The target was an Lrp/AsnC family transcriptional regulator from the TACK group.

Target sequence: MRGRGLLNACILIKTTPLQTESVLEKTAKLKGVRKAFVVYGRFDMIAFAETDDYPGIRALTGTINAIEGVRSTETLVEA

Starting antibody Fv (VH and VL, each numbered sequentially): VH: QVQLVQSGAEVKKPGASVKVSCKASGYTFTDNFIHWVRQAPGQGLEWMGYIMPSQGYWKYHQNFKDRVTMTRDTSISTAYMELSRLRSDDTAVYYCARDDYDHPAIYLFAYWGQGTTVTVSS VL: DIVMSQSPSSLSASVGDRVTITCKSSQSLYDSQYGANLLAWYQQKPGKSPKLLIYWASTRYSGVPDRFSGSGSGTDFTLTISSLQPEDFATYYCQQTQKGSTFGQGTKLEIK

Backbone model:
């Protein structure tokens, strides 16, 4: 994926119970995260991200996975 | 040129409610958290809670959770704090504050409204 | 809540003096995610909103004069004004930013 400008992604986040709030506070301010929402369903949070390239999305996903209270993530990258 | 402009002073009786507004300008309203902090006469600063304007998600300090409601109207870039069942010790200046744009922590209050004086007296 | 204790509650000083204000927290403010101590300092003049001076214990906020410095780690923190100026007479608050927010009770700095 080259020559596209900024790359968009949606990062679906599962959190440990009672830690969704602290995960939101940290995720919402990460470089590359445009928005973060608490949601109901299979996931607890959605982060909308925008980076220069796919390695940028992978790095951001790694940073999110390292936040205390994050159990797992699934990343959907713009095609 | 970030500005937070608050509604005017209020005088209330015990048992009433007050709703203070905070109109934001100079940035994208949904990008940052709006916090509310109060200061009783001659006293220190007391954090009350925040609203996240993008979703309307809120967090209240335990001392206020039964009496405070924080809301926003994104169409006019305005946050609101309503405190119910007022007591005389709720007499204070109420500030809205915004987190710093470039820093990762949301509790760093780089921008403040001018404050709204609420007086609760019988 | 994390309890924040400042000392002294007030002090008098002269222009040119070196002033030190301390702040203690009831638990460590170190956060490994940020690699920093989540402690801030604010200045407030009568009738005015607070102004952010120092964050992460020791980093000056933009536009803050270099005579203001912060130090400390864990539970013990210090704000130092190296050469007091007339405009520095104000009340100073520490703030923990780790778990919600809690302020110290304030330190009033008065002209002697």
């Amino acid at each position: 994926m080259r020559g596209r400008g900024l790359l968009n992604a949606c990062i679906l986040i599962k959190t440990t119970p009672l830690q969704t709030e602290s995960v939101l506070e940290k995720t919402a301010k990460l470089k590359g995260v445009r928005k973060a929402f608490v949601v109901y369903g299979r996931f607890d949070m959605i982060a909308f991200a925008e980076t220069d390239d796919y390695p940028g999305i992978r790095a951001l996903t790694g940073t999110i996975n390292a936040i205390e209270g994050v159990r797992s993530t699934e990343t959907l990258v713009e095609a | 040129q970030v500005q937070l402009v608050q509604s005017g002073a209020e005088v209330k009786k015990p048992g009433a409610s007050v709703k203070v507004s905070c109109k934001a300008s100079g940035y994208t309203f949904t990008d940052n958290f709006i916090h509310w902090v109060r200061q009783a006469p001659g006293q220190g600063l007391e954090w009350m809670g925040y609203i996240m304007p993008s979703q309307g998600y809120w967090k209240y300090h335990q001392n206020f959770k039964d009496r405070v409601t924080m809301t926003r109207d994104t169409s006019i870039s305005t946050a609101y704090m309503e405190l119910s069942r007022l007591r005389s010790d709720d007499t204070a200046v109420y500030y809205c504050a915004r987190d710093d744009y470039d820093h990762p922590a949301i509790y760093l209050f780089a921008y403040w409204g001018q404050g709204t004086t609420v007086t609760v007296s019988s | 809540d994390i309890v924040m204790s400042q000392s002294p509650s007030s002090l008098s000083a002269s222009v040119g003096d070196r002033v030190t204000i301390t702040c203690k927290s009831s638990q460590s403010l170190y956060d490994s995610q940020y690699g920093a101590n989540l402690l801030a300092w604010y200045q407030q003049k009568p009738g005015k909103s607070p102004k952010l001076l120092i964050y992460w214990a020791s980093t000056r906020y933009s536009g803050v004069p270099d005579r203001f410095s912060g130090s400390g780690s864990g539970t013990d923190f210090t704000l130092t004004i190296s050469s007091l100026q007339p405009e520095d007479f104000a009340t100073y608050y520490c703030q923990q930013t780790q778990k919600g927010s809690t302020f110290g009770q304030g330190t009033k700095l008065e002209i002697k």

All structures and outcomes were computational predictions, not experimental measurements.

## Design 1: VH P104S

Following VH P104S, the complex showed greatly impaired predicted binding relative to the start. This CDR-H3 proline only grazed target K29, yet the serine variant could not be placed reliably. The rigid ring may have maintained the loop's shape.

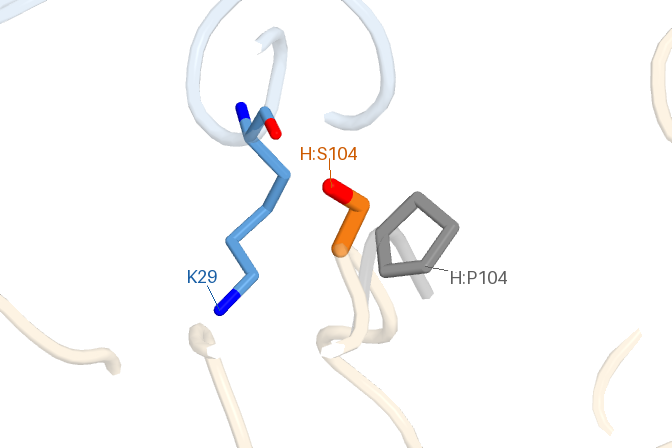
VH P104S overlaid on the earlier pose near target K29, with the old side chain gray, the new one orange and the target blue. Dashes in these pictures mark polar contacts in a single prediction; the description keeps to bonds found in a majority of the models.

## Design 2: VH Y101W

VH Y101W was predicted to impair binding. The CDR-H3 tyrosine had hydrogen-bonded through its backbone to target K29, whereas tryptophan gave no dependable pose. The larger ring may have been harder to accommodate.

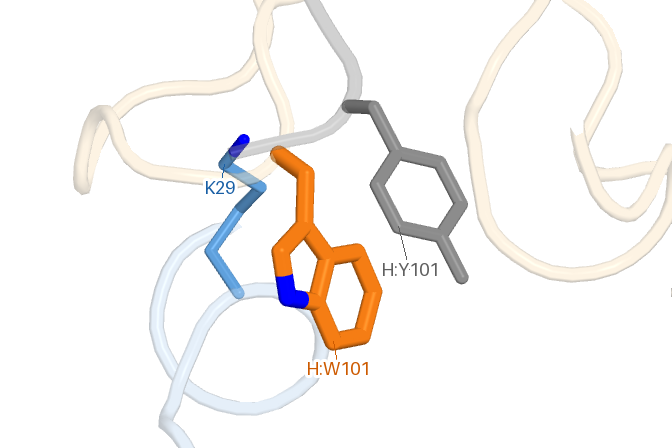
VH Y101W beside target K29.

## Design 3: VL Q33D

Against the target, the modelled VL Q33D variant performed better than the start and became the best design so far. In CDR-L1, glutamine had packed against target I67. Aspartate kept that contact, added packing and a salt bridge with target K26, and hydrogen-bonded to the target E68 backbone. These gains apparently outweighed the nearby like charge of E68.

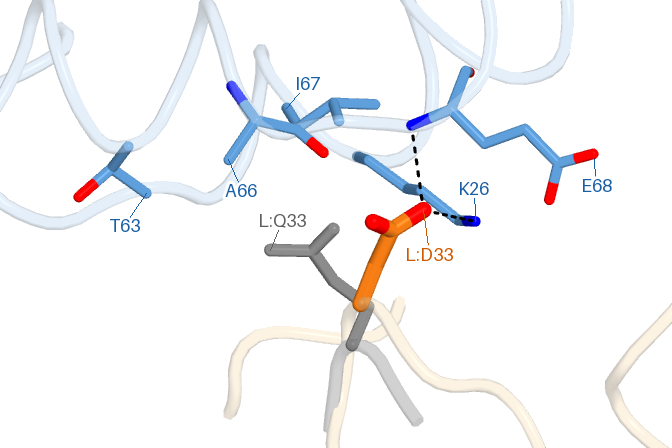
VL Q33D with target K26, I67 and E68.

## Design 4: VH Y57F

VH Y57F was a large predicted setback. This CDR-H2 tyrosine had rested against target E21, L24 and V38 and hydrogen-bonded to E21. Phenylalanine, which lacks only the hydroxyl, yielded no reliable complex, suggesting that this polar group mattered.

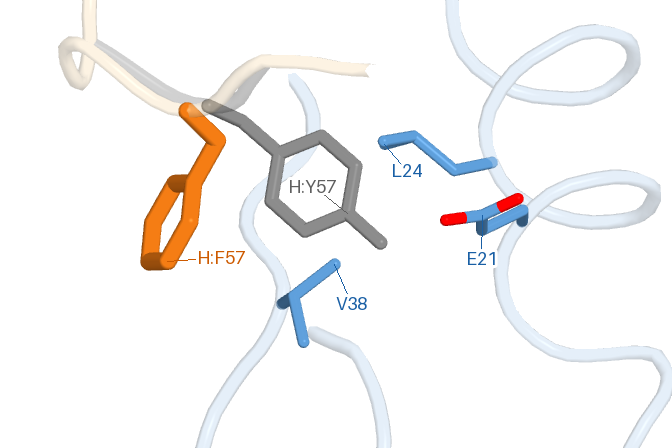
VH Y57F overlaid on the earlier pose, with target E21, L24 and V38.

## Design 5: VH S54K

Following VH S54K, predicted binding fell sharply. The CDR-H2 serine had lightly brushed target F37; with lysine, the binder's placement became uncertain. A long, positive side chain may have been poorly tolerated near target R34 and K35.

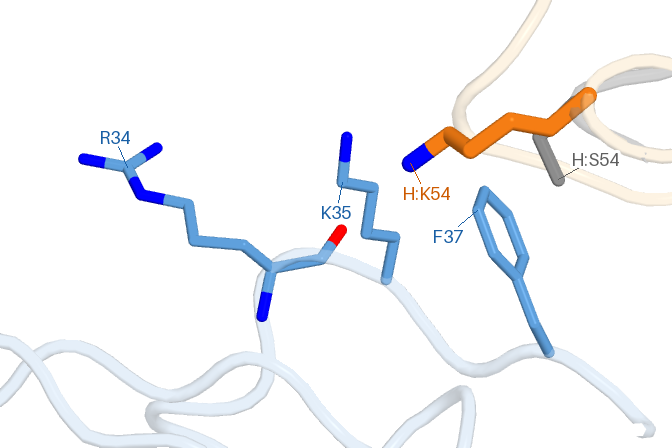
VH S54K overlaid on the earlier pose, with target R34, K35 and F37.

## Design 6: VH Y101D

VH Y101D was predicted to improve binding and was carried forward with VL Q33D. Tyrosine's backbone hydrogen bond to target K29 gave way to marginal contact, and VH H103 also lost its backbone bond to that lysine. These contacts did not explain the gain, although longer-range attraction between aspartate and lysine may have contributed.

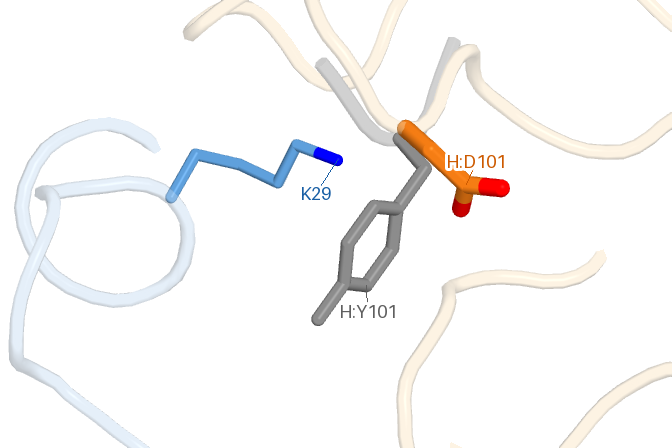
VH Y101D beside target K29.

## Design 7: VH Y50S

The modelled VH Y50S variant performed far worse than the best design so far. In CDR-H2, tyrosine had both packed against and hydrogen-bonded to target E25. Serine produced no trustworthy pose, plausibly because it was too short for either interaction.

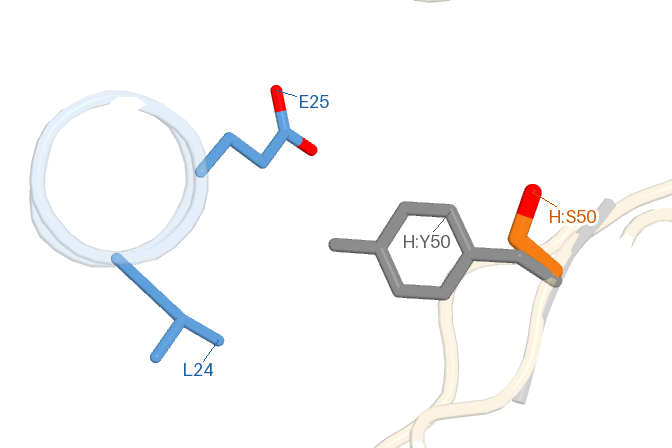
VH Y50S overlaid on the earlier pose, with target L24 and E25.

## Design 8: VL D31M

The prediction for VL D31M was a major setback. The CDR-L1 aspartate had formed a salt bridge with target K26, which neutral methionine scarcely contacted. VL D33 also lost its packing against target I67, suggesting that the charge pair helped position the loop.

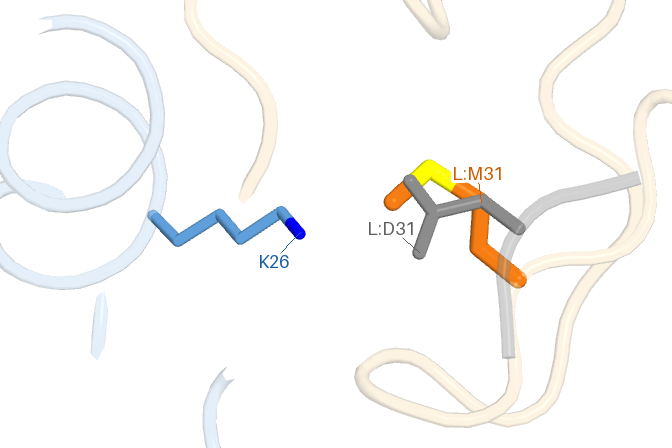
VL D31M beside target K26.

## Design 9: VH Y57P

Following VH Y57P, the complex showed severely impaired predicted binding. Proline kept none of tyrosine's contacts with target E21, L24 and V38, and VH Q55 stopped packing against V38. VH H103 regained its backbone bond to target K29, apparently too little to offset losing the ring and hydroxyl.

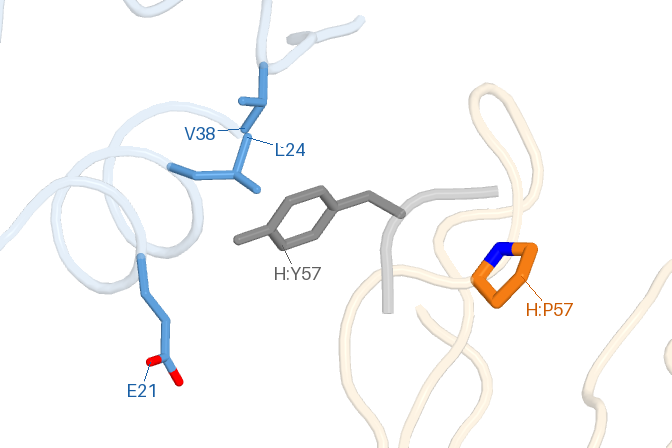
VH Y57P with target E21, L24 and V38.

## Design 10: VH Q55S

VH Q55S was predicted to weaken binding. The CDR-H2 glutamine had packed against target strand residues F37 and V38 and hydrogen-bonded to the V38 backbone. Serine retained only the F37 contact, probably for lack of reach. A restored backbone bond from VH H103 to target K29 did not compensate.

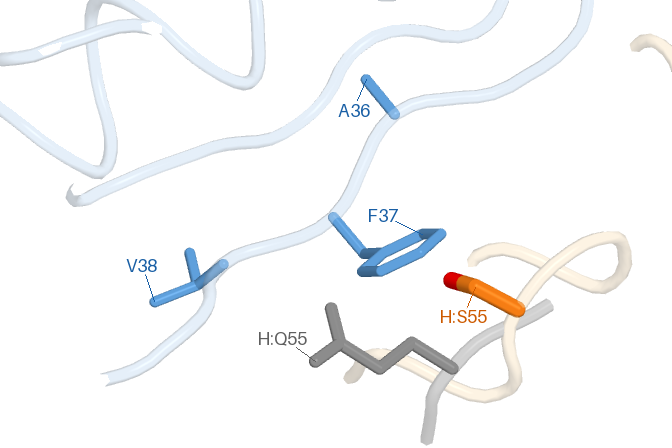
VH Q55S with target A36, F37 and V38.

## Design 11: VL D33G

Against the target, the modelled VL D33G variant fared much worse than the best design so far. Aspartate had engaged target K26, I67 and E68, whereas glycine made no persistent contact. Added loop flexibility may have compounded the loss of the side chain.

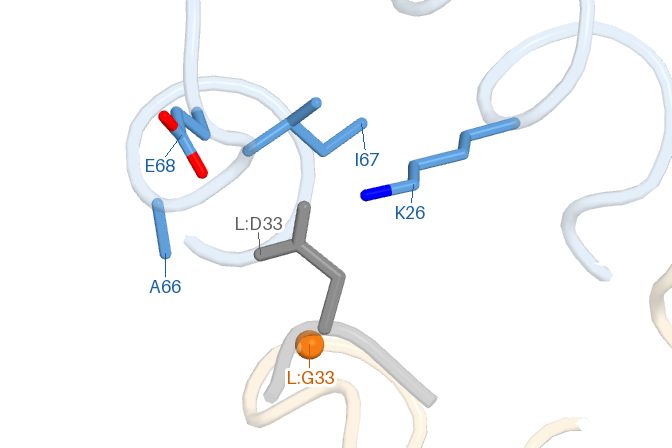
VL D33G with target K26, I67 and E68.

## Design 12: VH Q55Y

VH Q55Y amounted to a large predicted setback. Tyrosine exchanged glutamine's contacts with target F37 and V38 for a hydrogen bond to the target A36 backbone, while VH M52 lost its packing against target L24. The bulky ring may have shifted CDR-H2.

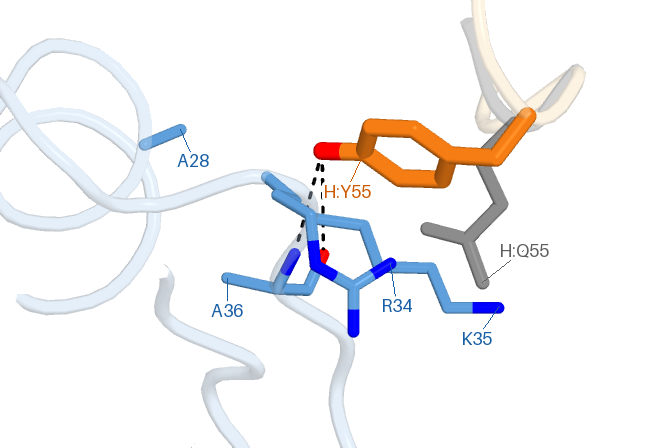
VH Q55Y with target A28, R34, K35 and A36, the old binder overlaid on the new pose.

## Design 13: VL D33N

Following VL D33N, predicted binding was much weaker. Asparagine hydrogen-bonded to target K26 and the A66 backbone but lacked aspartate's salt bridge, packing and bond to the target E68 backbone. VH Y57 also lost its hydrogen bond to target E21. Because the two side chains are similar in size, charge was the likely difference.

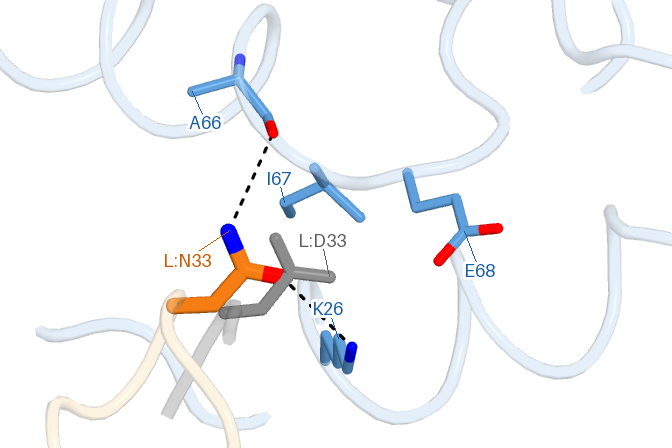
VL D33N with target K26, A66, I67 and E68.

## Design 14: VH Q55M

VH Q55M was predicted to impair binding greatly. Methionine still lay against target F37 but lost both the packing and the backbone hydrogen bond at V38. Comparable length without glutamine's amide therefore seemed insufficient.

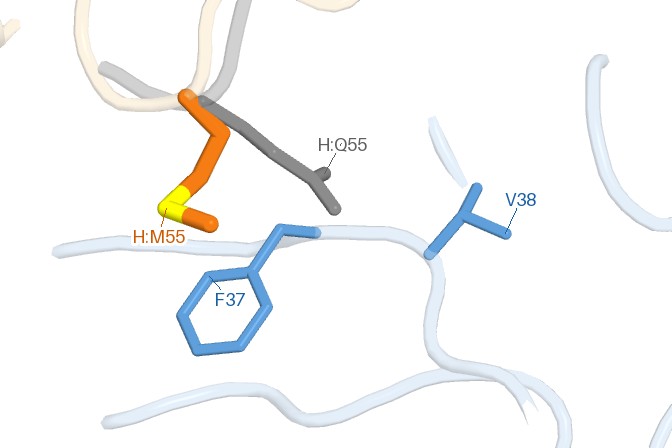
VH Q55M with target F37 and V38.

## Design 15: VH H103I

The modelled VH H103I variant outperformed the best design so far and replaced it. Both histidine and isoleucine only skimmed target K29, so direct contacts did not account for the improvement. The branched side chain might have favored a suitable CDR-H3 conformation.

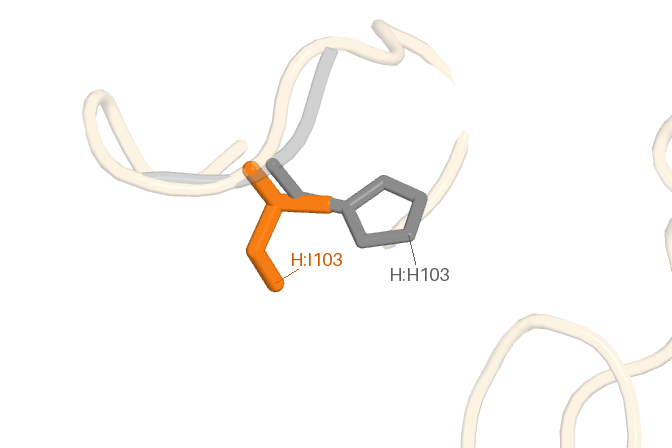
VH H103I, with no target residue close enough to be drawn.

## Design 16: VH N32D

VH N32D was an essentially neutral change in the predictions and was not retained. In CDR-H1, asparagine's slight contact with target K29 became a salt bridge. However, VH D100 lost its backbone bond to that lysine, and positively charged VH R98 now lay near it, possibly cancelling the benefit.

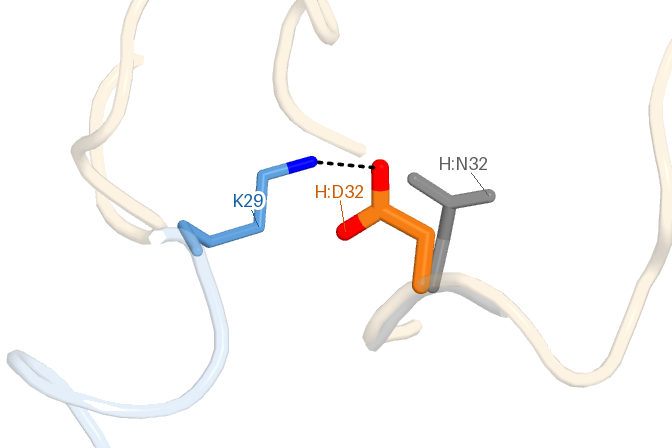
VH N32D beside target K29.

## Final design and target preferences

The best design overall combined VL Q33D with VH Y101D/H103I. It ranked far above the start, and its interface was confidently predicted.

Final sequence: VH: QVQLVQSGAEVKKPGASVKVSCKASGYTFTDNFIHWVRQAPGQGLEWMGYIMPSQGYWKYHQNFKDRVTMTRDTSISTAYMELSRLRSDDTAVYYCARDDDDIPAIYLFAYWGQGTTVTVSS VL: DIVMSQSPSSLSASVGDRVTITCKSSQSLYDSDYGANLLAWYQQKPGKSPKLLIYWASTRYSGVPDRFSGSGSGTDFTLTISSLQPEDFATYYCQQTQKGSTFGQGTKLEIK

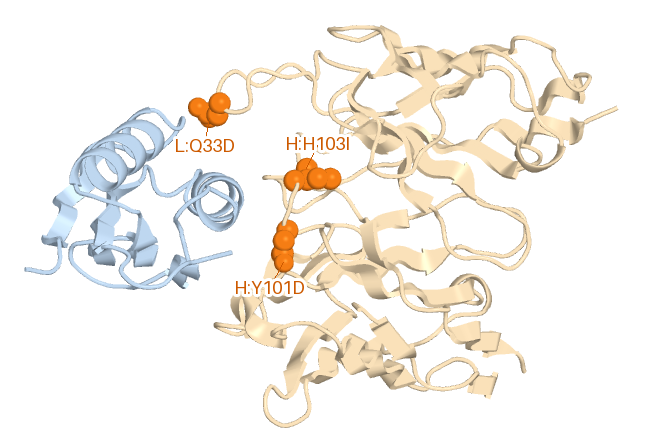
The final complex, with the target pale blue, the binder pale orange and the side chains of VL Q33D and VH Y101D/H103I as orange spheres.

The predictions favored aspartates facing the target's lysines. In the final model, salt bridges joined VL D31 and D33 to target K26, VH D99 and D101 to target K29, and VH D31 to target K35. A further aspartate at VH 32 brought no net benefit.

Elsewhere, they favored side chains that combined packing with polar bonding: VH Y50 and Y107 at target E25, VH Y57 at target E21, L24 and V38, and VH Q55 at target F37 and the V38 backbone. VH K59 paired with target E25, and VH F33, M52 and I106 and VL Y34 added packing, although these five and VH Y107 were never varied. Within CDR-H3, proline was preferred to serine at 104 and isoleucine to histidine at 103, perhaps for loop shape.

The predictions disfavored removing the charge at VL 31 or 33, replacing the tyrosines at VH 50 or 57 or the glutamine at VH 55, and introducing lysine at VH 54 or tryptophan at VH 101. Even close analogues fared poorly when they gave up an interacting charge or hydrogen-bonding group.